# Nanobody swaps against a DUF2299 domain-containing protein

The target was a DUF2299 domain-containing protein from Thermoprotei.

Target sequence: MEEEYIDVHEGGREYWLQKIADHIKLRGFRYEAHGDNIRIILERGVTIDFGSEPEGLCFYSRVMLPSGDDHDEINDYISDMSIFIKIASIMPRPVSYVVDESMSDYKILNMKRCFKSFEEVINVIDRLYDHFSQEGRNTSE

Starting nanobody, numbered sequentially like the target: QVQLQESGGGLVQAGGSLRLSCAASGSIDSDSVMGWYRQAPGKQREFVAISGGDHTIIAGSVKGRFTISRDNAKNTVYLQMNSLEPEDTAVYYCNVLDGDDLYWGQGTQVTVSA

The two are predicted to dock like this:
């Protein structure tokens, strides 16, 4: 059993985020990486963001909770939610959820999962690739 | 095509319980997203609970009172509704997203009297 521990308190944050960005690039994800801002962009524009926190390297994702009178609008939100649920299903438990209700018109569901083991982070990224790259290739091209 | 049949709605006094069921015709993937939404008169249809994969997500307004569960062998999703309040009065809709295909039930009325 091999584990590589993440040191997020010293210059290690920049090192680990760069290793994540390199791995995302190697897999061929659609992504944005600008300084400390690393983001995978999945189907429908649902994203996974990466952050460095005291508890480790963290995955974040967010989705609007479905609501609306227009069938097309609520169906779009449900489809976005399905991508979010697939992301959550790939994460080892427990996963933290917070609903942001600061906007009066809609509610945003936020997901957070942090790891201290770099091997776990890479394994999750690889599982995300396996799940989403096959669906993308089968549907778009 | 998937068809959805909701059942279990009705009239109940505040503090009471109801269990809604939604049976899907045909075979659906265990990875499909099944959920419950509700629409009160004059309001938008809103999220209540969703089940997909190993995960459930429940709206904050009903967390602790409502529970979603799923029987994949029967292609059925359930909404257990406890400690009902008059504000829970609405038409409750079942929904299934199976792959790219999204299906709605016809709805079942839940009425909670004071």
């Amino acid at each position: 059993m091999e584990e590589e521990y993440i040191d997020v308190h010293e210059g290690g944050r920049e090192y680990w985020l760069q290793k994540i960005a390199d791995h995302i690039k190697l897999r061929g994800f659609r992504y944005e990486a600008h300084g400390d801002n690393i983001r995978i962009i999945l189907e429908r524009g649902v994203t996974i963001d990466f952050g460095s926190e005291p508890e480790g390297l963290c995955f974040y994702s967010r989705v609007m909770l479905p609501s609306g009178d227009d069938h097309d609008e609520i169906n779009d939100y449900i489809s976005d939610m399905s991508i979010f649920i697939k992301i959550a299903s790939i994460m080892p438990r427990p996963v933290s959820y917070v609903v942001d209700e600061s906007m009066s018109d809609y509610k945003i569901l936020n997901m957070k999962r942090c790891f201290k083991s770099f091997e776990e982070v890479i394994n999750v990224i690889d599982r995300l690739y396996d799940h989403f790259s096959q669906e993308g290739r089968n549907t778009s091209e | 095509q998937v068809q959805l049949q909701e059942s279990g709605g009705g009239l109940v006094q505040a503090g009471g319980s109801l269990r809604l069921s939604c049976a899907a015709s045909g075979s659906i993937d265990s990875d499909s997203v099944m959920g419950w939404y509700r629409q009160a008169p004059g309001k938008q249809r809103e999220f209540v609970a969703i089940s997909g994969g190993d995960h459930t997500i429940i709206a904050g307004s009903v967390k602790g009172r409502f529970t979603i569960s799923r029987d994949n062998a029967k292609n059925t999703v359930y909404l257990q509704m406890n400690s009902l309040e008059p504000e829970d009065t609405a038409v409750y809709y079942c929904n299934v997203l199976d792959g790219d295909d999204l299906y709605w039930g016809q709805g079942t009325q839940v009425t909670v009297s004071a």

All structures and binding outcomes here were predicted by computation, not measured.

## Step 1: p.Asp54Trp and p.Asn95Val

Swapping the binder's Asp54 in CDR2 for tryptophan and Asn95 in CDR3 for valine came out far behind the starting design in the prediction. Asp54 had made a backbone hydrogen bond to target Arg93, and Asn95 had grazed target Ile78. The variant could not be placed reliably, and neither swap could be blamed alone.

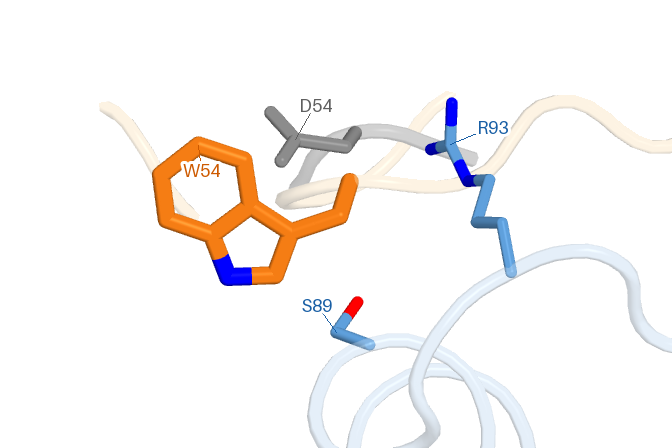
The p.Asp54Trp swap is overlaid on the earlier pose near target Ser89 and Arg93, with the old side chain gray, the new one orange and target residues blue. Here and below, any dashes link polar atoms that lie close in one sampled model; the description keeps to bonds found in a majority of the models.

## Step 2: p.Leu97Lys

Lysine in place of Leu97 in CDR3 was predicted to strengthen binding, and became part of the running best. Leucine had rested against target Ile78 and Ser82, whereas lysine lay against Ser79. Binder Ile57 also gained contact with target Ile85. A long chain with a charged tip may have suited this partly polar stretch of helix.

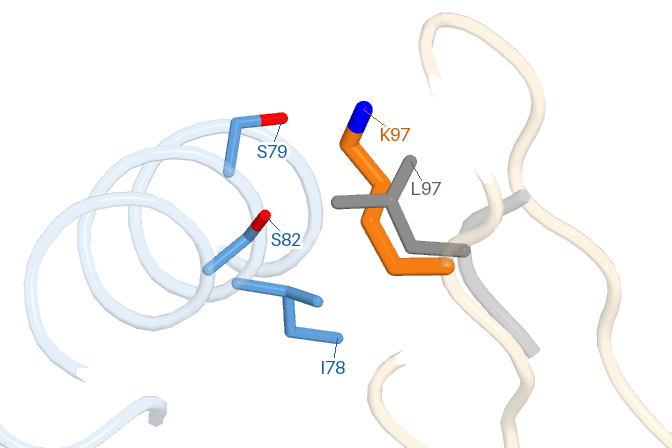
The p.Leu97Lys swap is shown with target Ile78, Ser79 and Ser82.

## Step 3: p.Lys97Gln

Glutamine at the same position came out behind the running best in the prediction. It traded lysine's contact with target Ser79 for a hydrogen bond to Ser82. Polarity alone was evidently not enough, and lysine's reach or charge may have mattered. Lys97 stayed.

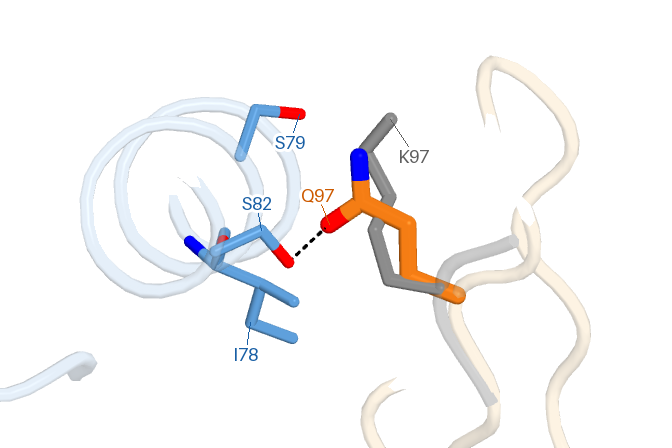
The p.Lys97Gln swap is shown with target Ile78, Ser79 and Ser82.

## Step 4: p.Asn95Asp

Turning the binder's Asn95 into aspartate was predicted to weaken binding sharply. Asparagine had only brushed target Ile78, yet its similarly shaped acid left the complex without a dependable pose. A charge may have been costly beside that hydrophobic residue, so Asn95 was retained.

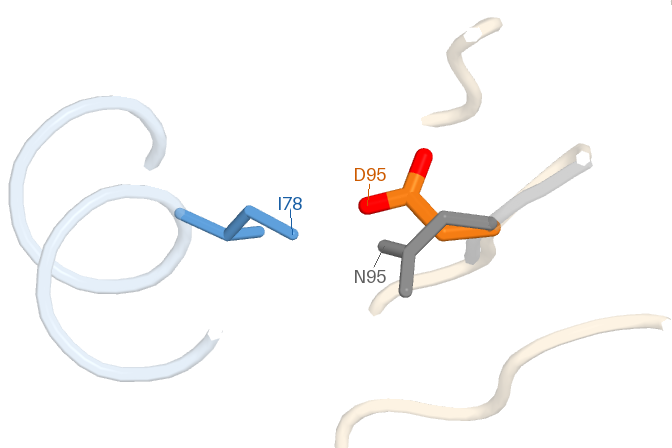
The p.Asn95Asp swap is overlaid on the earlier pose beside target Ile78.

## Step 5: p.Leu102Arg

With arginine replacing Leu102 in CDR3, the design came out behind in the prediction. Leucine had touched target Asn75 and Ile78. Arginine kept Asn75 and hydrogen-bonded to Ser79 but lost Ile78, which binder Lys97 picked up. The new bond apparently did not make up for the leucine's hydrophobic contact.

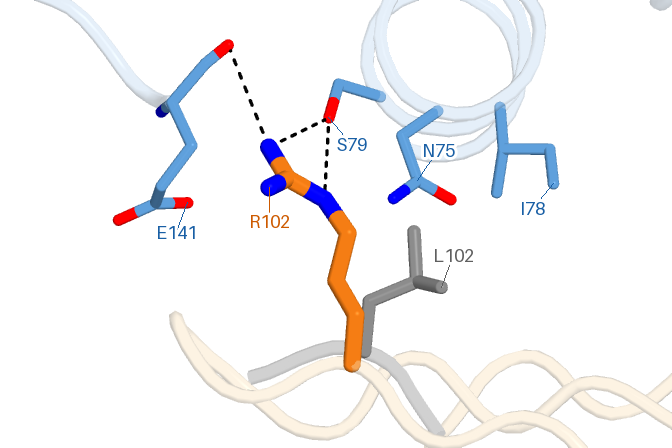
The p.Leu102Arg swap is shown with target Asn75, Ile78, Ser79 and Glu141.

## Step 6: p.Asn95Arg

Arginine at binder position 95 fell far behind the running best in the prediction. In place of asparagine's faint contact with target Ile78, there was no trustworthy arrangement to examine. Both charge signs had now fared badly, suggesting that this site disfavored charge of either kind.

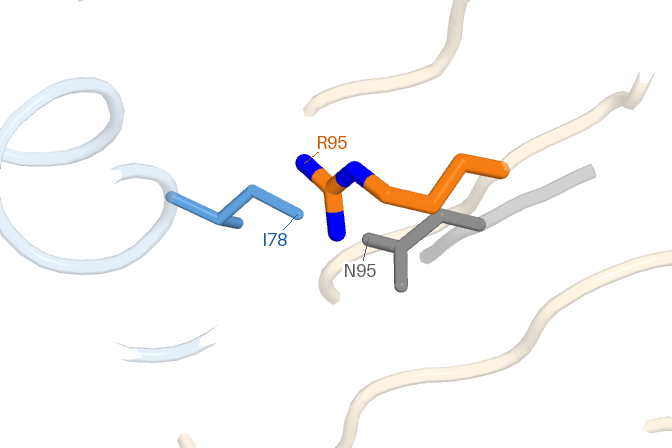
The p.Asn95Arg swap is shown beside target Ile78.

## Step 7: p.Gly52Gln and p.Gly99Leu

Replacing Gly52 in CDR2 with glutamine and Gly99 in CDR3 with leucine was predicted to weaken binding. Gly52 had skimmed target Ile85 and Ser89, and glutamine settled against Ile85. Position 99 made no consistent target contact in either form. Binder Lys97 gained target Ser82 while binder Val33 lost it. Losing glycine's flexibility may have hurt either loop, but the effects could not be separated, and both glycines stayed.

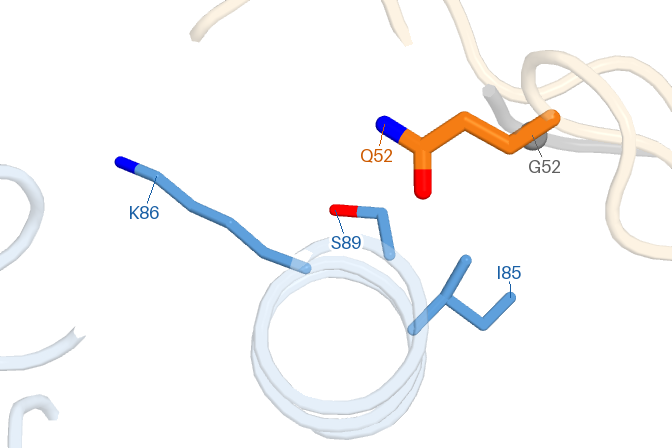
The p.Gly52Gln swap is shown with target Ile85, Lys86 and Ser89.

## Step 8: p.Asp54Glu

Lengthening the binder's Asp54 to glutamate left predicted binding about level. Aspartate had only just reached target Arg93 in the running best, while glutamate formed a salt bridge with it. Binder Asn95 and Lys97 also gained contact with target Ile78 and Ser82, respectively. Competition from water may have limited the salt bridge's value, and the swap was not kept.

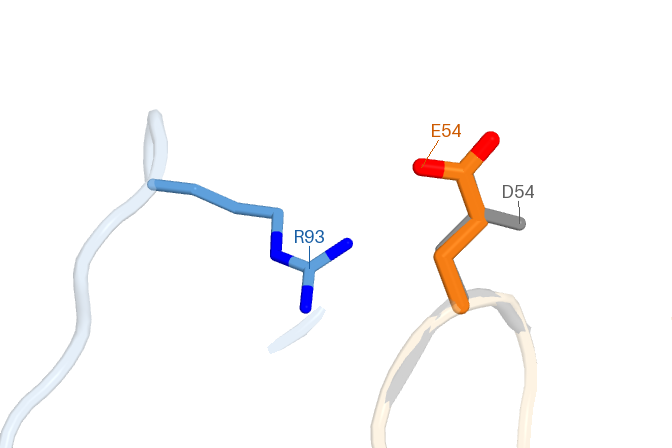
The p.Asp54Glu swap is shown with target Arg93.

## Step 9: p.Leu102Phe

Phenylalanine at binder position 102 came out ahead in the prediction and joined Lys97 in the running best. It touched target Asn75 and Ile78, as leucine had, but its broad ring probably covered them more fully. Binder Asn95 and Lys97 both closed on Ile78, and binder His55 gained a hydrogen bond to the backbone of target Ser89.

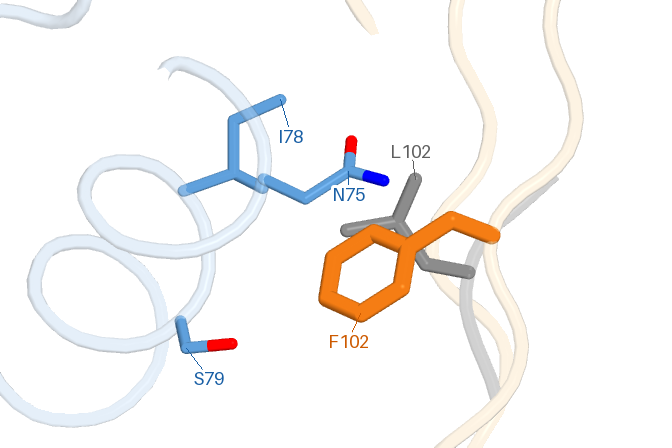
The p.Leu102Phe swap is shown with target Asn75, Ile78 and Ser79.

## Step 10: p.Gly52Pro and p.Phe102Leu

Proline at binder position 52, together with a return to Leu102, was predicted to weaken binding greatly. Gly52 had grazed target Ile85 and Phe102 had covered Asn75 and Ile78, but the variant found no convincing pose. It differed from the step 2 design only by the proline, which pointed to that swap as the main cause. Its rigid ring may have forbidden a backbone shape that CDR2 needed.

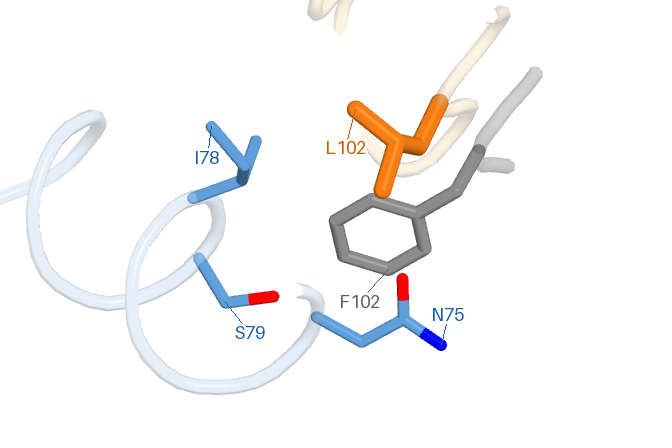
The p.Phe102Leu swap is shown with target Asn75, Ile78 and Ser79.

## Step 11: p.Asn95Trp

Tryptophan at binder position 95 came out roughly even with the running best in the prediction. Like asparagine, it lay against target Ile78, but the framework contacts rearranged. Binder Tyr37 exchanged its packing with target Pro66 and Ile78 for a hydrogen bond to the Pro66 backbone, and binder Phe47 lost its backbone bond to Pro66. Binder Gln44 and Arg45 gained target Ser67 and His71, respectively. The site seemed to tolerate uncharged bulk without benefiting, so Asn95 remained.

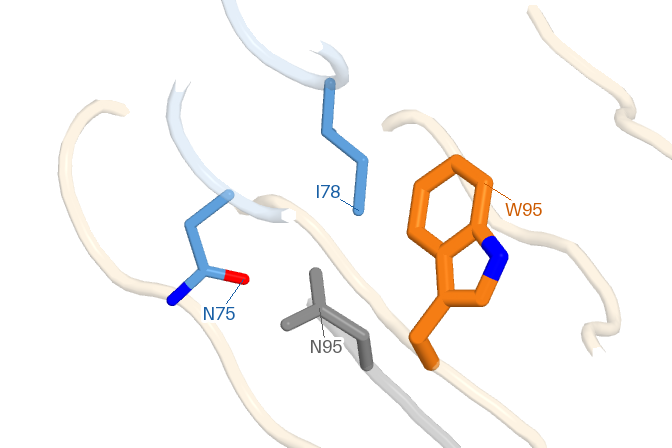
The p.Asn95Trp swap is shown with target Asn75 and Ile78.

## Step 12: p.Ile57Gly and p.Phe102Leu

Cutting Ile57 in CDR2 down to glycine while restoring Leu102 put the design far behind in the prediction. Ile57 had nestled among target Phe84, Ile85 and Leu109, with Phe102 against Asn75 and Ile78. No reliable complex emerged. Only Gly57 distinguished this variant from the step 2 design, so the emptied hydrophobic patch was the likelier explanation.

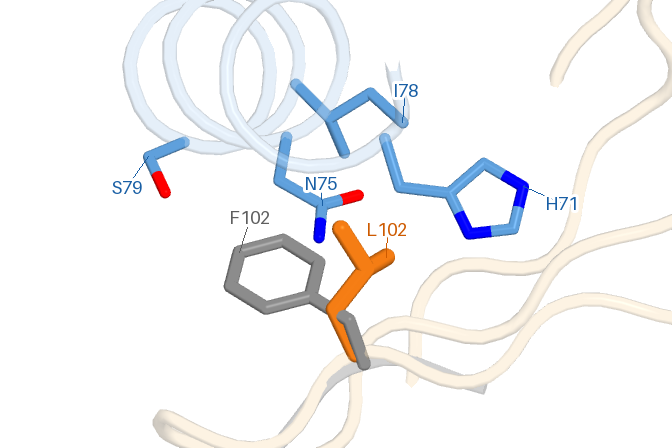
The p.Phe102Leu swap is overlaid on the earlier pose with target His71, Asn75, Ile78 and Ser79.

## Step 13: p.His55Gln and p.Ile58Tyr

Changing His55 to glutamine and Ile58 to tyrosine, both in CDR2, was predicted to strengthen binding, and the pair entered the running best. Histidine had touched target Ala88 and Ser89 and hydrogen-bonded to their backbones and to Tyr97. Glutamine kept the Tyr97 bond and lay against Ile85 and Ala88. Ile58 had lacked a lasting target contact, while tyrosine brushed target Val99.

Nearby, binder Ile57 gained target Tyr97, and binder Asp54 moved its hydrogen bond from target Arg93 to Ser89. The loop may have seated better, although neither swap could take the credit alone.

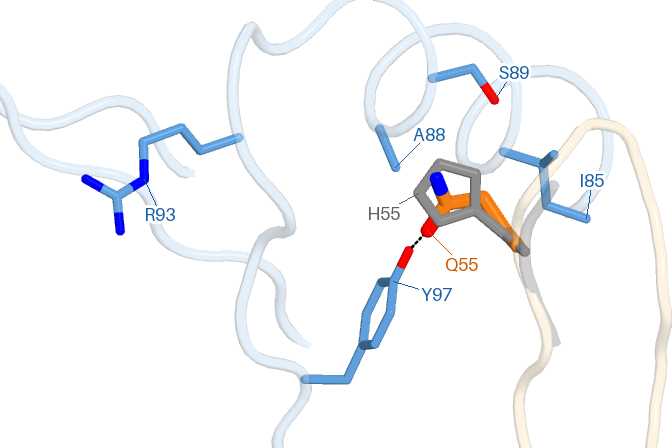
The p.His55Gln swap is shown with target Ile85, Ala88, Ser89, Arg93 and Tyr97.

## Step 14: p.Ile57Arg

Arginine in place of the binder's Ile57 was predicted to weaken binding severely. Isoleucine had filled the space among target Phe84, Ile85, Tyr97 and Leu109, whereas the arginine variant's placement was uncertain. Together with the glycine result, this suggested that the patch needed a nonpolar side chain. Ile57 stayed.

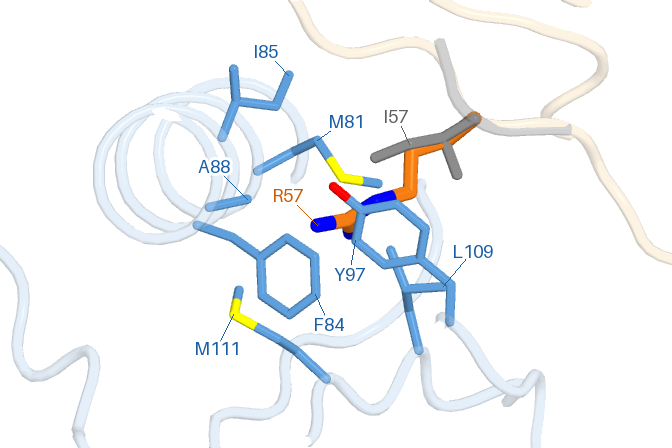
The p.Ile57Arg swap is overlaid on the earlier pose with target Met81, Phe84, Ile85, Ala88, Tyr97, Leu109 and Met111.

## Step 15: p.Asp54Ser

Serine at binder position 54 made little difference to predicted binding. It lost aspartate's hydrogen bond to target Ser89 and held no other stable contact. As with glutamate, the result suggested that polar links here contributed little. Asp54 was kept.

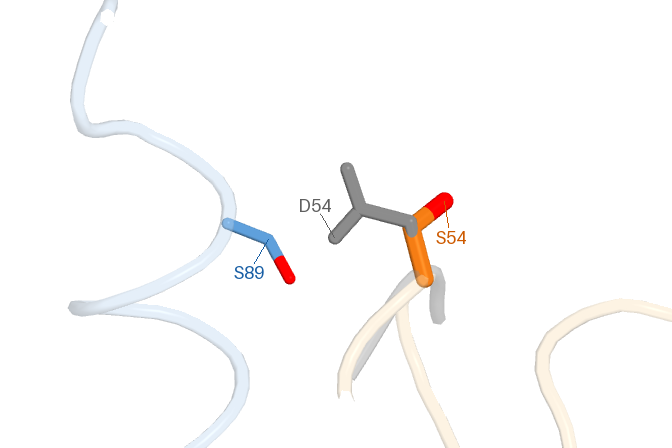
The p.Asp54Ser swap is shown with target Ser89.

## The final design

The best design overall came from step 13 and carried p.His55Gln, p.Ile58Tyr, p.Leu97Lys and p.Leu102Phe. It came out far ahead of the start in the prediction, with a confidently modelled interface.

Final sequence: QVQLQESGGGLVQAGGSLRLSCAASGSIDSDSVMGWYRQAPGKQREFVAISGGDQTIYAGSVKGRFTISRDNAKNTVYLQMNSLEPEDTAVYYCNVKDGDDFYWGQGTQVTVSA

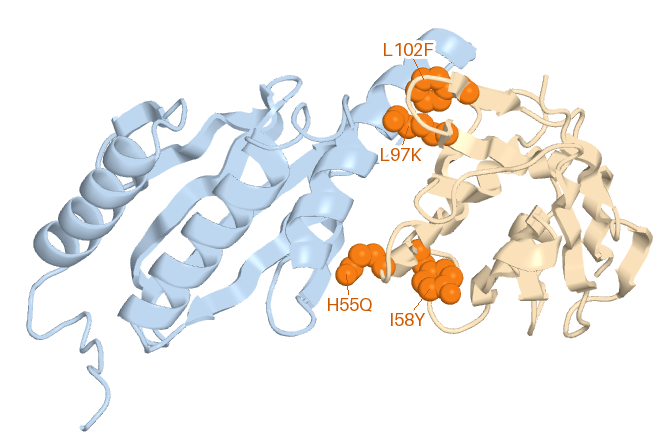
The whole final complex is shown with the target pale blue, the binder pale orange and side chains that differ from the start as orange spheres.

## What the target wanted from a binder

The predictions favored hydrophobic cover at two sites: binder Ile57 among target Phe84, Ile85, Tyr97 and Leu109, and binder Phe102 over target Asn75 and Ile78. They preferred lysine at binder position 97, along target Ile78, Ser79 and Ser82. They also favored Gln55, hydrogen-bonded to target Tyr97, in combination with Tyr58.

The binder's framework supplied much of the remaining modelled interface, though it was never varied. Tyr37 and Trp104 lay against target Ile74 and Ile78, while Arg45 and Phe47 made backbone hydrogen bonds to target Gly68 and Pro66, respectively.

The predictions disfavored charge at binder position 95, arginine at 57 or 102, glycine at 57 and proline at 52. Position 54 accepted aspartate, glutamate or serine about equally. An added hydrogen bond or salt bridge was not in itself enough to improve predicted binding.